The target was the RNA polymerase sigma-70 factor from Flavobacteriales.

Target sequence: MTSSNQFGKIQQGDKKAFESLFRDRYSAMCNFANSYLNDYSQSEDIVQAVFIKLWEKRSEIHIESSVDGFLFQSIKNSCLNELKHDKVKSKHRAHVLYTDSAATETDYIEAKELNEIIQERIQALPEKRREIFKLSRENGLRYAEIAEKLNISIKTVETQMSLSLKYLRENLKHLFSLLVLFLEGFK

Starting minibinder sequence: MSEEELQKFKEHLIELIAFGISEMMEETKDEEIKEALKAYGKQAIEQVENSDFKGAGRTLRKAQNAQ

This is the structural model for those sequences.
């Protein structure tokens, strides 16, 4: 069942479809919110509020891409509003959101924040594992070159890369869908 | 947006694209799908370099649908 078909059932009042969506997405969406707020309890509150609003406004919401994309965007917006309310900094200006300039600046901020999530997760890797990962992915070194550079076996490089990718996959599993949604939203 | 900020923006997007495509390629054993994913990734990166962000998004959606 596709995400679009599942939301159609939710719009018709199918409580089991809604419960299934909530159950299947809750942990990932809380982790996503936590990447902005660094407060898991507050992240849970935001995710719950977003799902409650989805249910309450189900007949009014038009989703053109996917319910996953809509939910992650809604959570992101709620997280950003929370941060704006307390600590609006820099070039992000809420009261100028009506202009084309504000839309462009908002799009840049969103892309930067997505990349910061990836960089934060990379920084969470153990120091040696992180070094190997960066040499491969940021510097373009082949595994044999990394092994030679760090004076370790190629098997060790392979193992550390596999562990890095597994960790990143588990922690970033919806990031690609968000990236697609973000890019398609450009005018 | 300054030229420096725009270039950093593009670099962030390219890194995200490369990561996502690489993950998708690792999850499939079909060599034809892997080749298609690589081609879509390359096209999307070129589109970002040329500031065709909406085009890059459409290209990546094709990559999602190829799996």
């Amino acid at each position: 069942m596709t995400s679009s078909n599942q939301f159609g059932k939710i719009q018709q009042g199918d409580k089991k479809a809604f419960e299934s969506l909530f159950r299947d997405r809750y942990s990932a969406m809380c982790n996503f919110a936590n990447s902005y707020l660094n407060d898991y309890s507050q992240s849970e509150d935001i995710v719950q509020a977003v799902f409650i609003k989805l249910w309450e406004k189900r007949s009014e919401i038009h989703i053109e891409s996917s319910v996953d994309g809509f939910l992650f965007q809604s959570i992101k917006n709620s997280c950003l509003n929370e941060l704006k309310h307390d600590k609006v900094k820099s070039k992000h200006r809420a009261h100028v959101l009506y202009t084309d300039s504000a839309a462009t600046e908002t799009d840049y901020i969103e892309a930067k924040e997505l990349n910061e999530i990836i960089q934060e997760r990379i920084q969470a890797l153990p120091e040696k594992r992180r070094e190997i990962f960066k040499l491969s992915r940021e510097n373009g070194l082949r595994y044999a070159e990394i092994a030679e550079k760090l004076n370790i076996s190629i098997k060790t490089v392979e193992t550390q890369m596999s562990l890095s990718l597994k960790y990143l996959r588990e922690n970033l599993k919806h990031l690609f869908s968000l990236l697609v949604l973000f890019l398609e939203g450009f005018k | 947006m300054s030229e420096e900020e725009l270039q950093k923006f593009k670099e962030h997007l390219i890194e995200l694209i490369a990561f996502g495509i690489s993950e998708m390629m690792e999850e499939t054993k079909d060599e034809e799908i892997k080749e298609a994913l690589k081609a879509y990734g390359k096209q999307a990166i070129e589109q970002v370099e040329n500031s065709d962000f909406k085009g890059a998004g459409r290209t990546l959606r094709k990559a999602q649908n190829a799996q």

All structures and effects on binding reported here came from calculation, not experiment.

## Step 1: H12F and R58K

Together, H12F and R58K were predicted to weaken binding. In binder helix 1, His12 had packed against target Lys112 and Asn115, forming a hydrogen bond to the latter that a phenylalanine side chain cannot make. Binder Arg58, in helix 3, had only grazed target Glu184. The variant could not be placed reliably, leaving the cause uncertain, and the starting design remained the baseline.

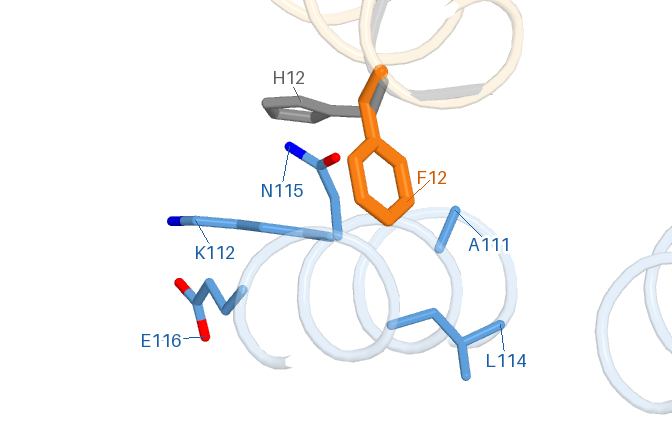
H12F overlaid on the earlier pose near target Lys112 and Asn115, with the old side chain gray, the new one orange and target residues blue. The close-ups each come from a single predicted structure, whose polar contacts are dashed; the description keeps to bonds found in a majority of the models.

## Step 2: E15P and L60G

The combination of E15P and L60G underperformed in silico. Binder Glu15 had made little contact, whereas Leu60 in helix 3 had rested on target Phe176 and Leu179. No dependable pose emerged, but both proline and glycine tend to destabilize helices, and glycine would also forfeit that hydrophobic packing.

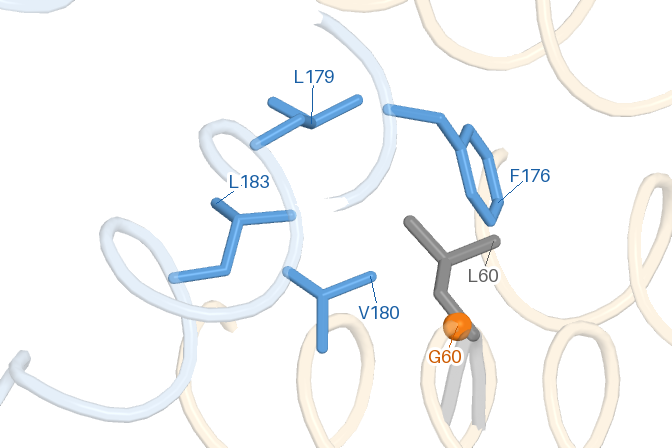
L60G overlaid on the earlier pose, with target Phe176 and Leu179.

## Step 3: F53M and R61K

The calculation disfavored F53M with R61K. In binder helix 3, Phe53 had contacted target Phe186, while Arg61 had lain against target Val180 and formed a salt bridge with Glu184. The aromatic ring or the guanidinium group may have mattered, although the variant's placement was too uncertain to tell.

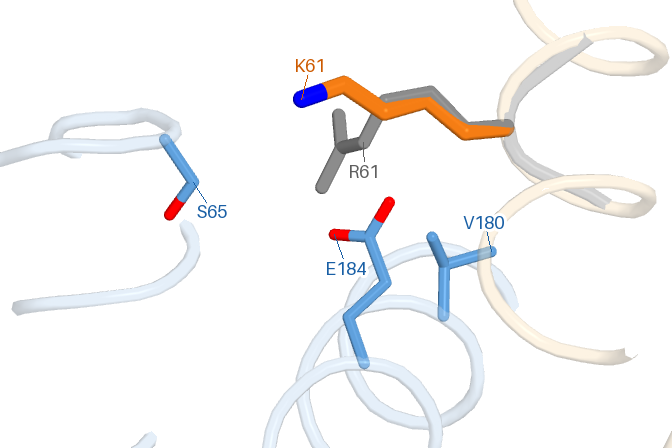
R61K overlaid on the earlier pose, with target Val180 and Glu184.

## Step 4: F9L and E15L

With F9L and E15L, the design was predicted to bind far better, and it became the baseline. The binder shifted on the target. Its Leu9 retained the phenylalanine's contacts with target Ala111, Phe182 and Phe186, but exchanged Asp107 and Tyr108 for Asn115. Binder position 15 moved from the edge of target Asn115 and Gln119 into light contact with Phe133, Arg137 and Leu165.

Along helix 1, binder His12, Leu16 and Phe19 gained packing against target Ile118, Leu172 and Arg169, respectively, while losses included the salt bridge from binder Glu27 to Arg169. Better seating on the hydrophobic surface may explain the gain, which could not be assigned to either substitution alone.

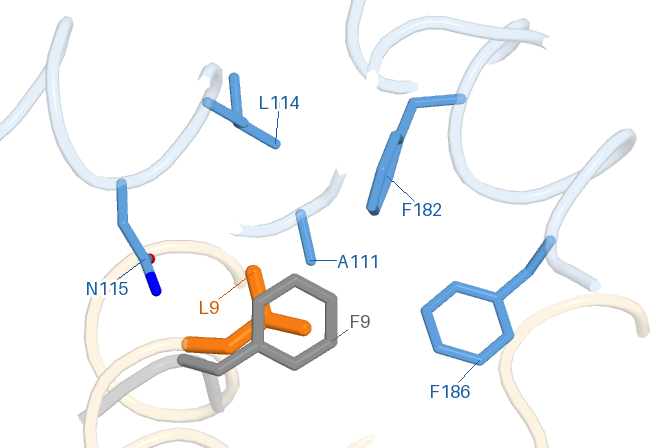
F9L with the old binder overlaid on the new pose, near target Ala111, Asn115 and Phe182.

## Step 5: S22A

S22A outperformed the baseline in silico and was carried forward. Ser22 in binder helix 1 had hydrogen-bonded to target Arg169, which alanine merely brushed, and binder Glu23 lost a salt bridge to target Lys173. These losses did not explain the improvement, though alanine's greater helix propensity may have contributed.

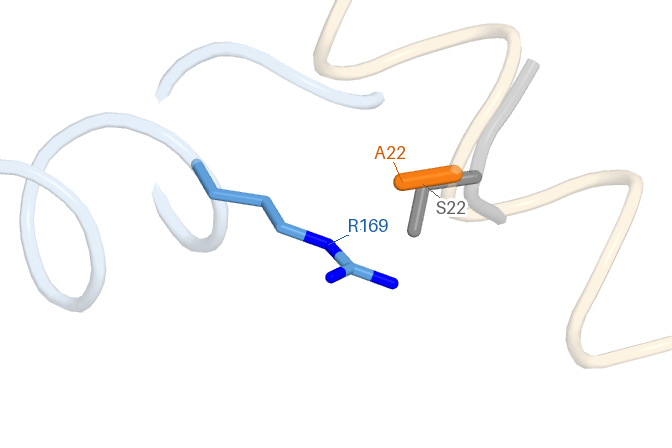
S22A beside target Arg169.

## Step 6: G20P

The predicted effect of G20P was strongly negative. Proline packed against target Phe176, which binder Gly20 had scarcely reached. Among other changes, binder Glu23 switched its salt bridge from target Arg169 to Lys173, and binder Leu60 lost target Val180. Lacking an amide hydrogen, proline probably distorted helix 1 enough to outweigh the added contact.

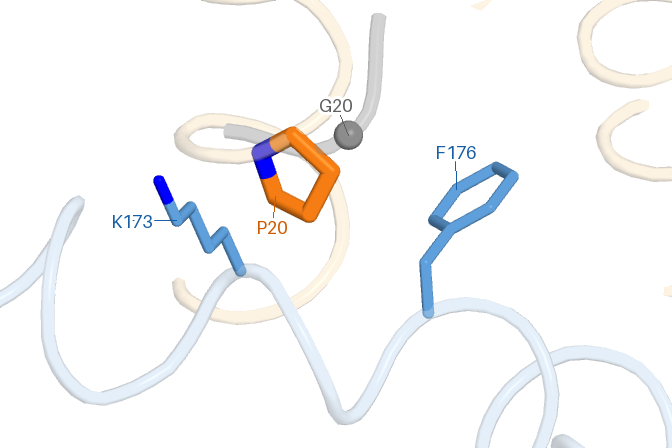
G20P with target Lys173 and Phe176.

## Step 7: H12N

H12N was expected to hurt binding. Binder Asn12 preserved the hydrogen bond to target Asn115 and the contact with Ile118, but no longer packed against Asn115. This suggested that the histidine ring supplied useful contact surface as well as a polar group.

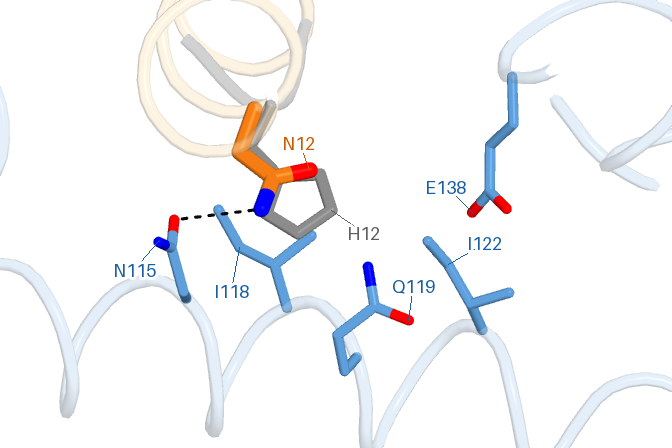
H12N with target Asn115 and Ile118.

## Step 8: E11L and L13A

The pair E11L and L13A was favored by the calculation and entered the baseline. Binder Glu11 had only skimmed target Arg137, whereas leucine lay against both Arg137 and Glu138, plausibly along their aliphatic portions. Binder Ala13 gave up the leucine's packing with target Phe182 and Leu183 and just reached Leu179.

Elsewhere, binder Met1 gained contact with target Phe186, binder Glu5 made a backbone hydrogen bond to target Asn115, and binder Glu23 recovered its bridge to target Lys173, although binder Leu60 lost target Leu179. The contributions of the two substitutions were not separated.

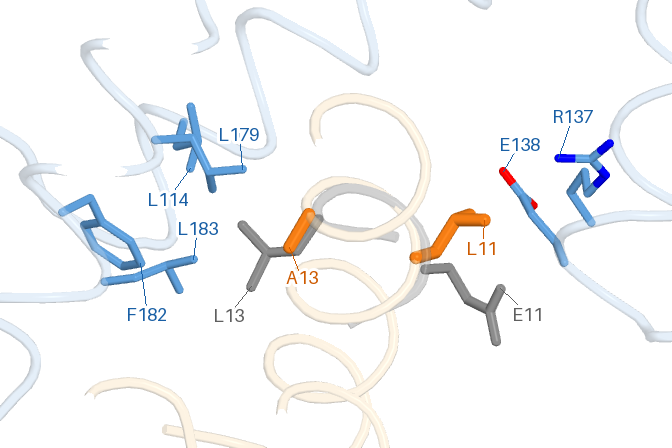
E11L and L13A with target Arg137, Glu138, Leu179, Phe182 and Leu183.

## Step 9: H12S and I17L

A variant carrying H12S and I17L was predicted to bind worse. Binder Ser12 still hydrogen-bonded to target Asn115 but lost the packing against it and Ile118, and the backbone hydrogen bond from binder Glu5 disappeared. Binder residue 17 stayed at the margin of target Phe176 and Leu179. As in step 7, losing the histidine ring seemed the likely cause, although I17L could not be excluded.

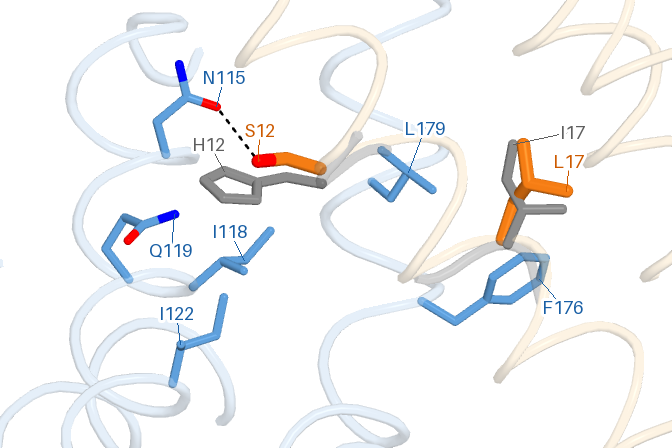
H12S and I17L with target Asn115, Ile118, Phe176 and Leu179.

## Step 10: L15F and R58K

L15F with R58K underperformed by a wide margin in silico. Binder Phe15 kept the leucine's contact with target Phe133 and added Arg137, while binder Lys58, like the arginine, hardly met target Glu184. No lost contact accounted for the result, but the ring may have been too bulky for its site.

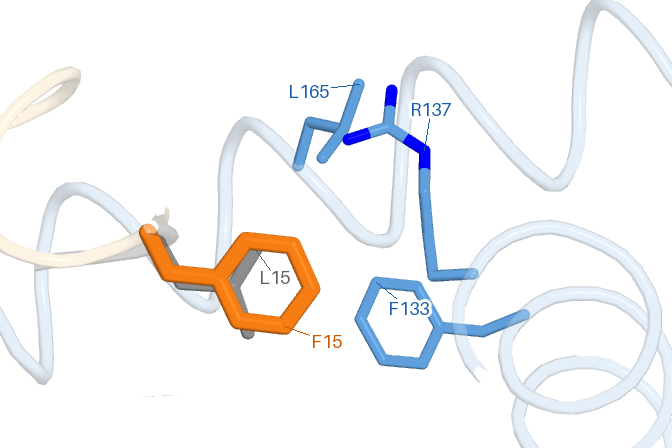
L15F with target Phe133, Arg137 and Leu165.

## Step 11: L15F and E23R

Pairing L15F with E23R was strongly disfavored by the calculation. In the baseline, binder Leu15 rested on target Phe133, and binder Glu23 formed salt bridges with target Arg169 and Lys173. Arginine would bring a positive charge toward these basic residues, perhaps compounding a poor fit of the ring, but there was no reliable pose to confirm this.

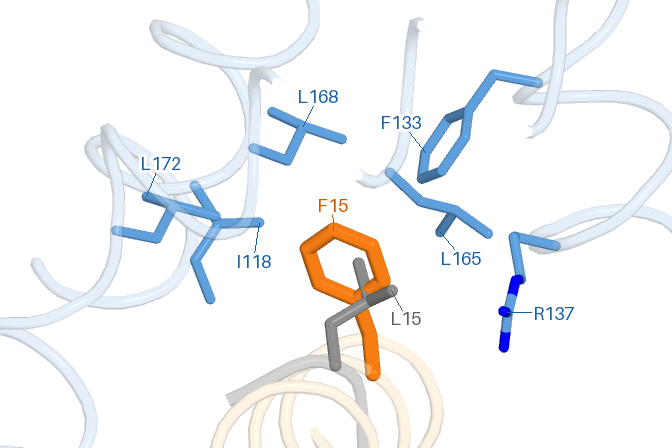
L15F among target Ile118, Phe133, Arg137 and Leu168.

## Step 12: L9V and G57F

L9V and G57F together had a negative predicted effect. Binder Val9 still contacted target Ala111 and Phe182, but the backbone hydrogen bonds from binder positions 5 and 9 to target Asn115 were lost. In helix 3, Phe57 covered target Val180, Leu183 and Glu184, which glycine had hardly reached, while binder Arg61 lost its salt bridge to Glu184. The added packing apparently did not repay the polar losses.

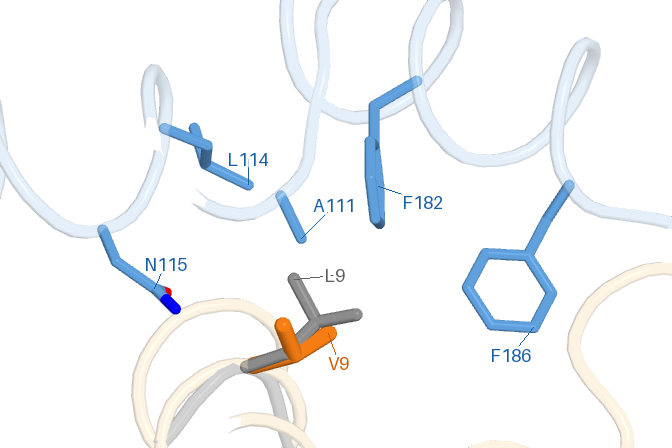
L9V with target Ala111, Asn115 and Phe182.

## Step 13: E5W

The E5W variant was predicted to bind worse than the baseline. Near the start of binder helix 1, tryptophan settled against target Ala111, but the backbone hydrogen bond to target Asn115 vanished, as did the contact between binder Met1 and target Phe186. The large indole may have displaced this end of the helix.

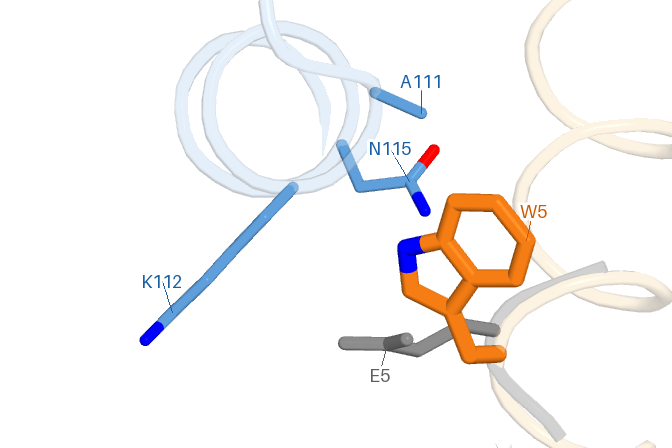
E5W with target Ala111, Lys112 and Asn115.

## Step 14: F19D and R58N

F19D with R58N was expected to hurt binding greatly. Binder Phe19 had nestled among target Leu165, Leu168, Arg169 and Leu172, and aspartate retained only Arg169. Binder Glu23 also lost its salt bridges, and binder Leu11 its packing with target Arg137. Since binder position 58 remained peripheral, placing a charge against the leucine-rich patch was the more plausible cause.

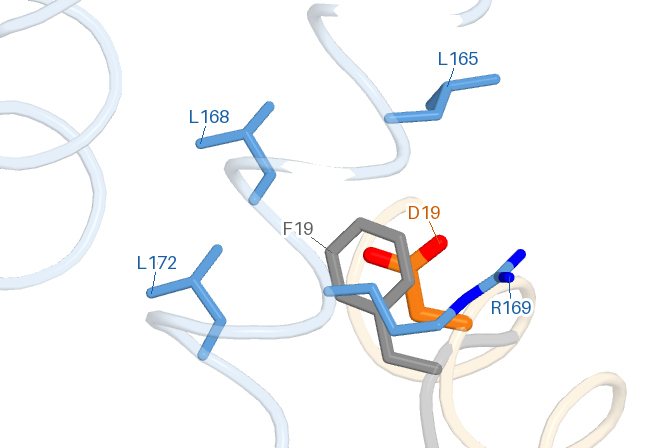
F19D with target Leu165, Leu168, Arg169 and Leu172.

## Step 15: L15Y

On its own, L15Y severely underperformed in silico. Binder Tyr15 kept the contact with target Phe133 and added Arg137, which binder Leu11 ceased to pack against. Together with both L15F variants, this suggested that an aromatic ring crowded a site better suited to leucine.

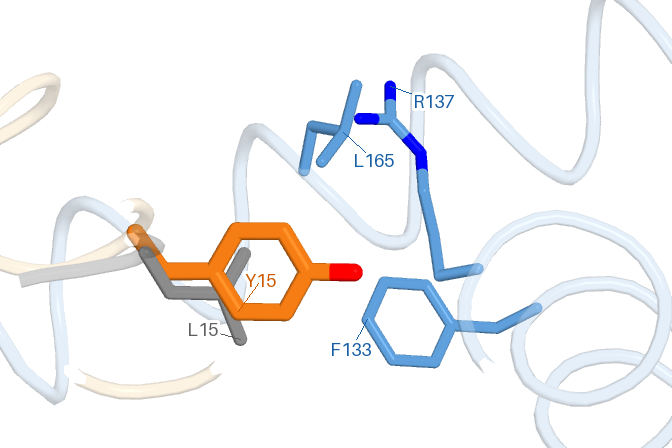
L15Y with target Phe133, Arg137 and Leu165.

## The resulting design

The best design was the baseline from step 8, carrying F9L, E11L, L13A, E15L and S22A. It was predicted to bind far better than the starting design, with a confidently modelled interface.

Final sequence: MSEEELQKLKLHAILLIAFGIAEMMEETKDEEIKEALKAYGKQAIEQVENSDFKGAGRTLRKAQNAQ

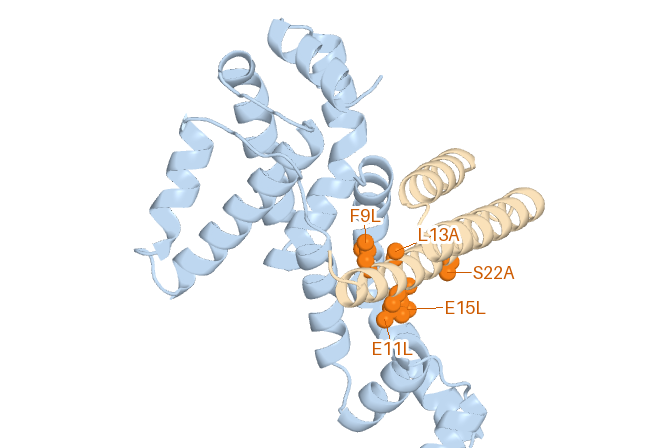
The final complex, with the target pale blue, the binder pale orange and side chains that differ from the start as orange spheres.

The predictions favored a largely hydrophobic face on binder helix 1: Leu9 against target Ala111 and Phe182, Leu11 against Arg137 and Glu138, Leu15 against Phe133, and Leu16 and Phe19 on the leucine-rich surface around Leu172. Binder His12 combined packing with a hydrogen bond to target Asn115, and the acidic binder residues Glu23 and Glu26 complemented the target's basic Arg169 and Lys173 patch. On helix 3, the favored design kept aromatic Phe53 against target Leu183 and Phe186, aliphatic Leu60 against Phe176 and Val180, and basic Arg61 paired with Glu184.

In the binder, the calculations argued against aromatic rings at position 15, tryptophan at 5, proline within helix 1 and replacement of His12. Less directly, paired substitutions argued against a charge at 19, a charge reversal at 23 and glycine at 60. Overall, the predictions favored side chains that fitted without disturbing their neighbors' interactions over those that simply added contact.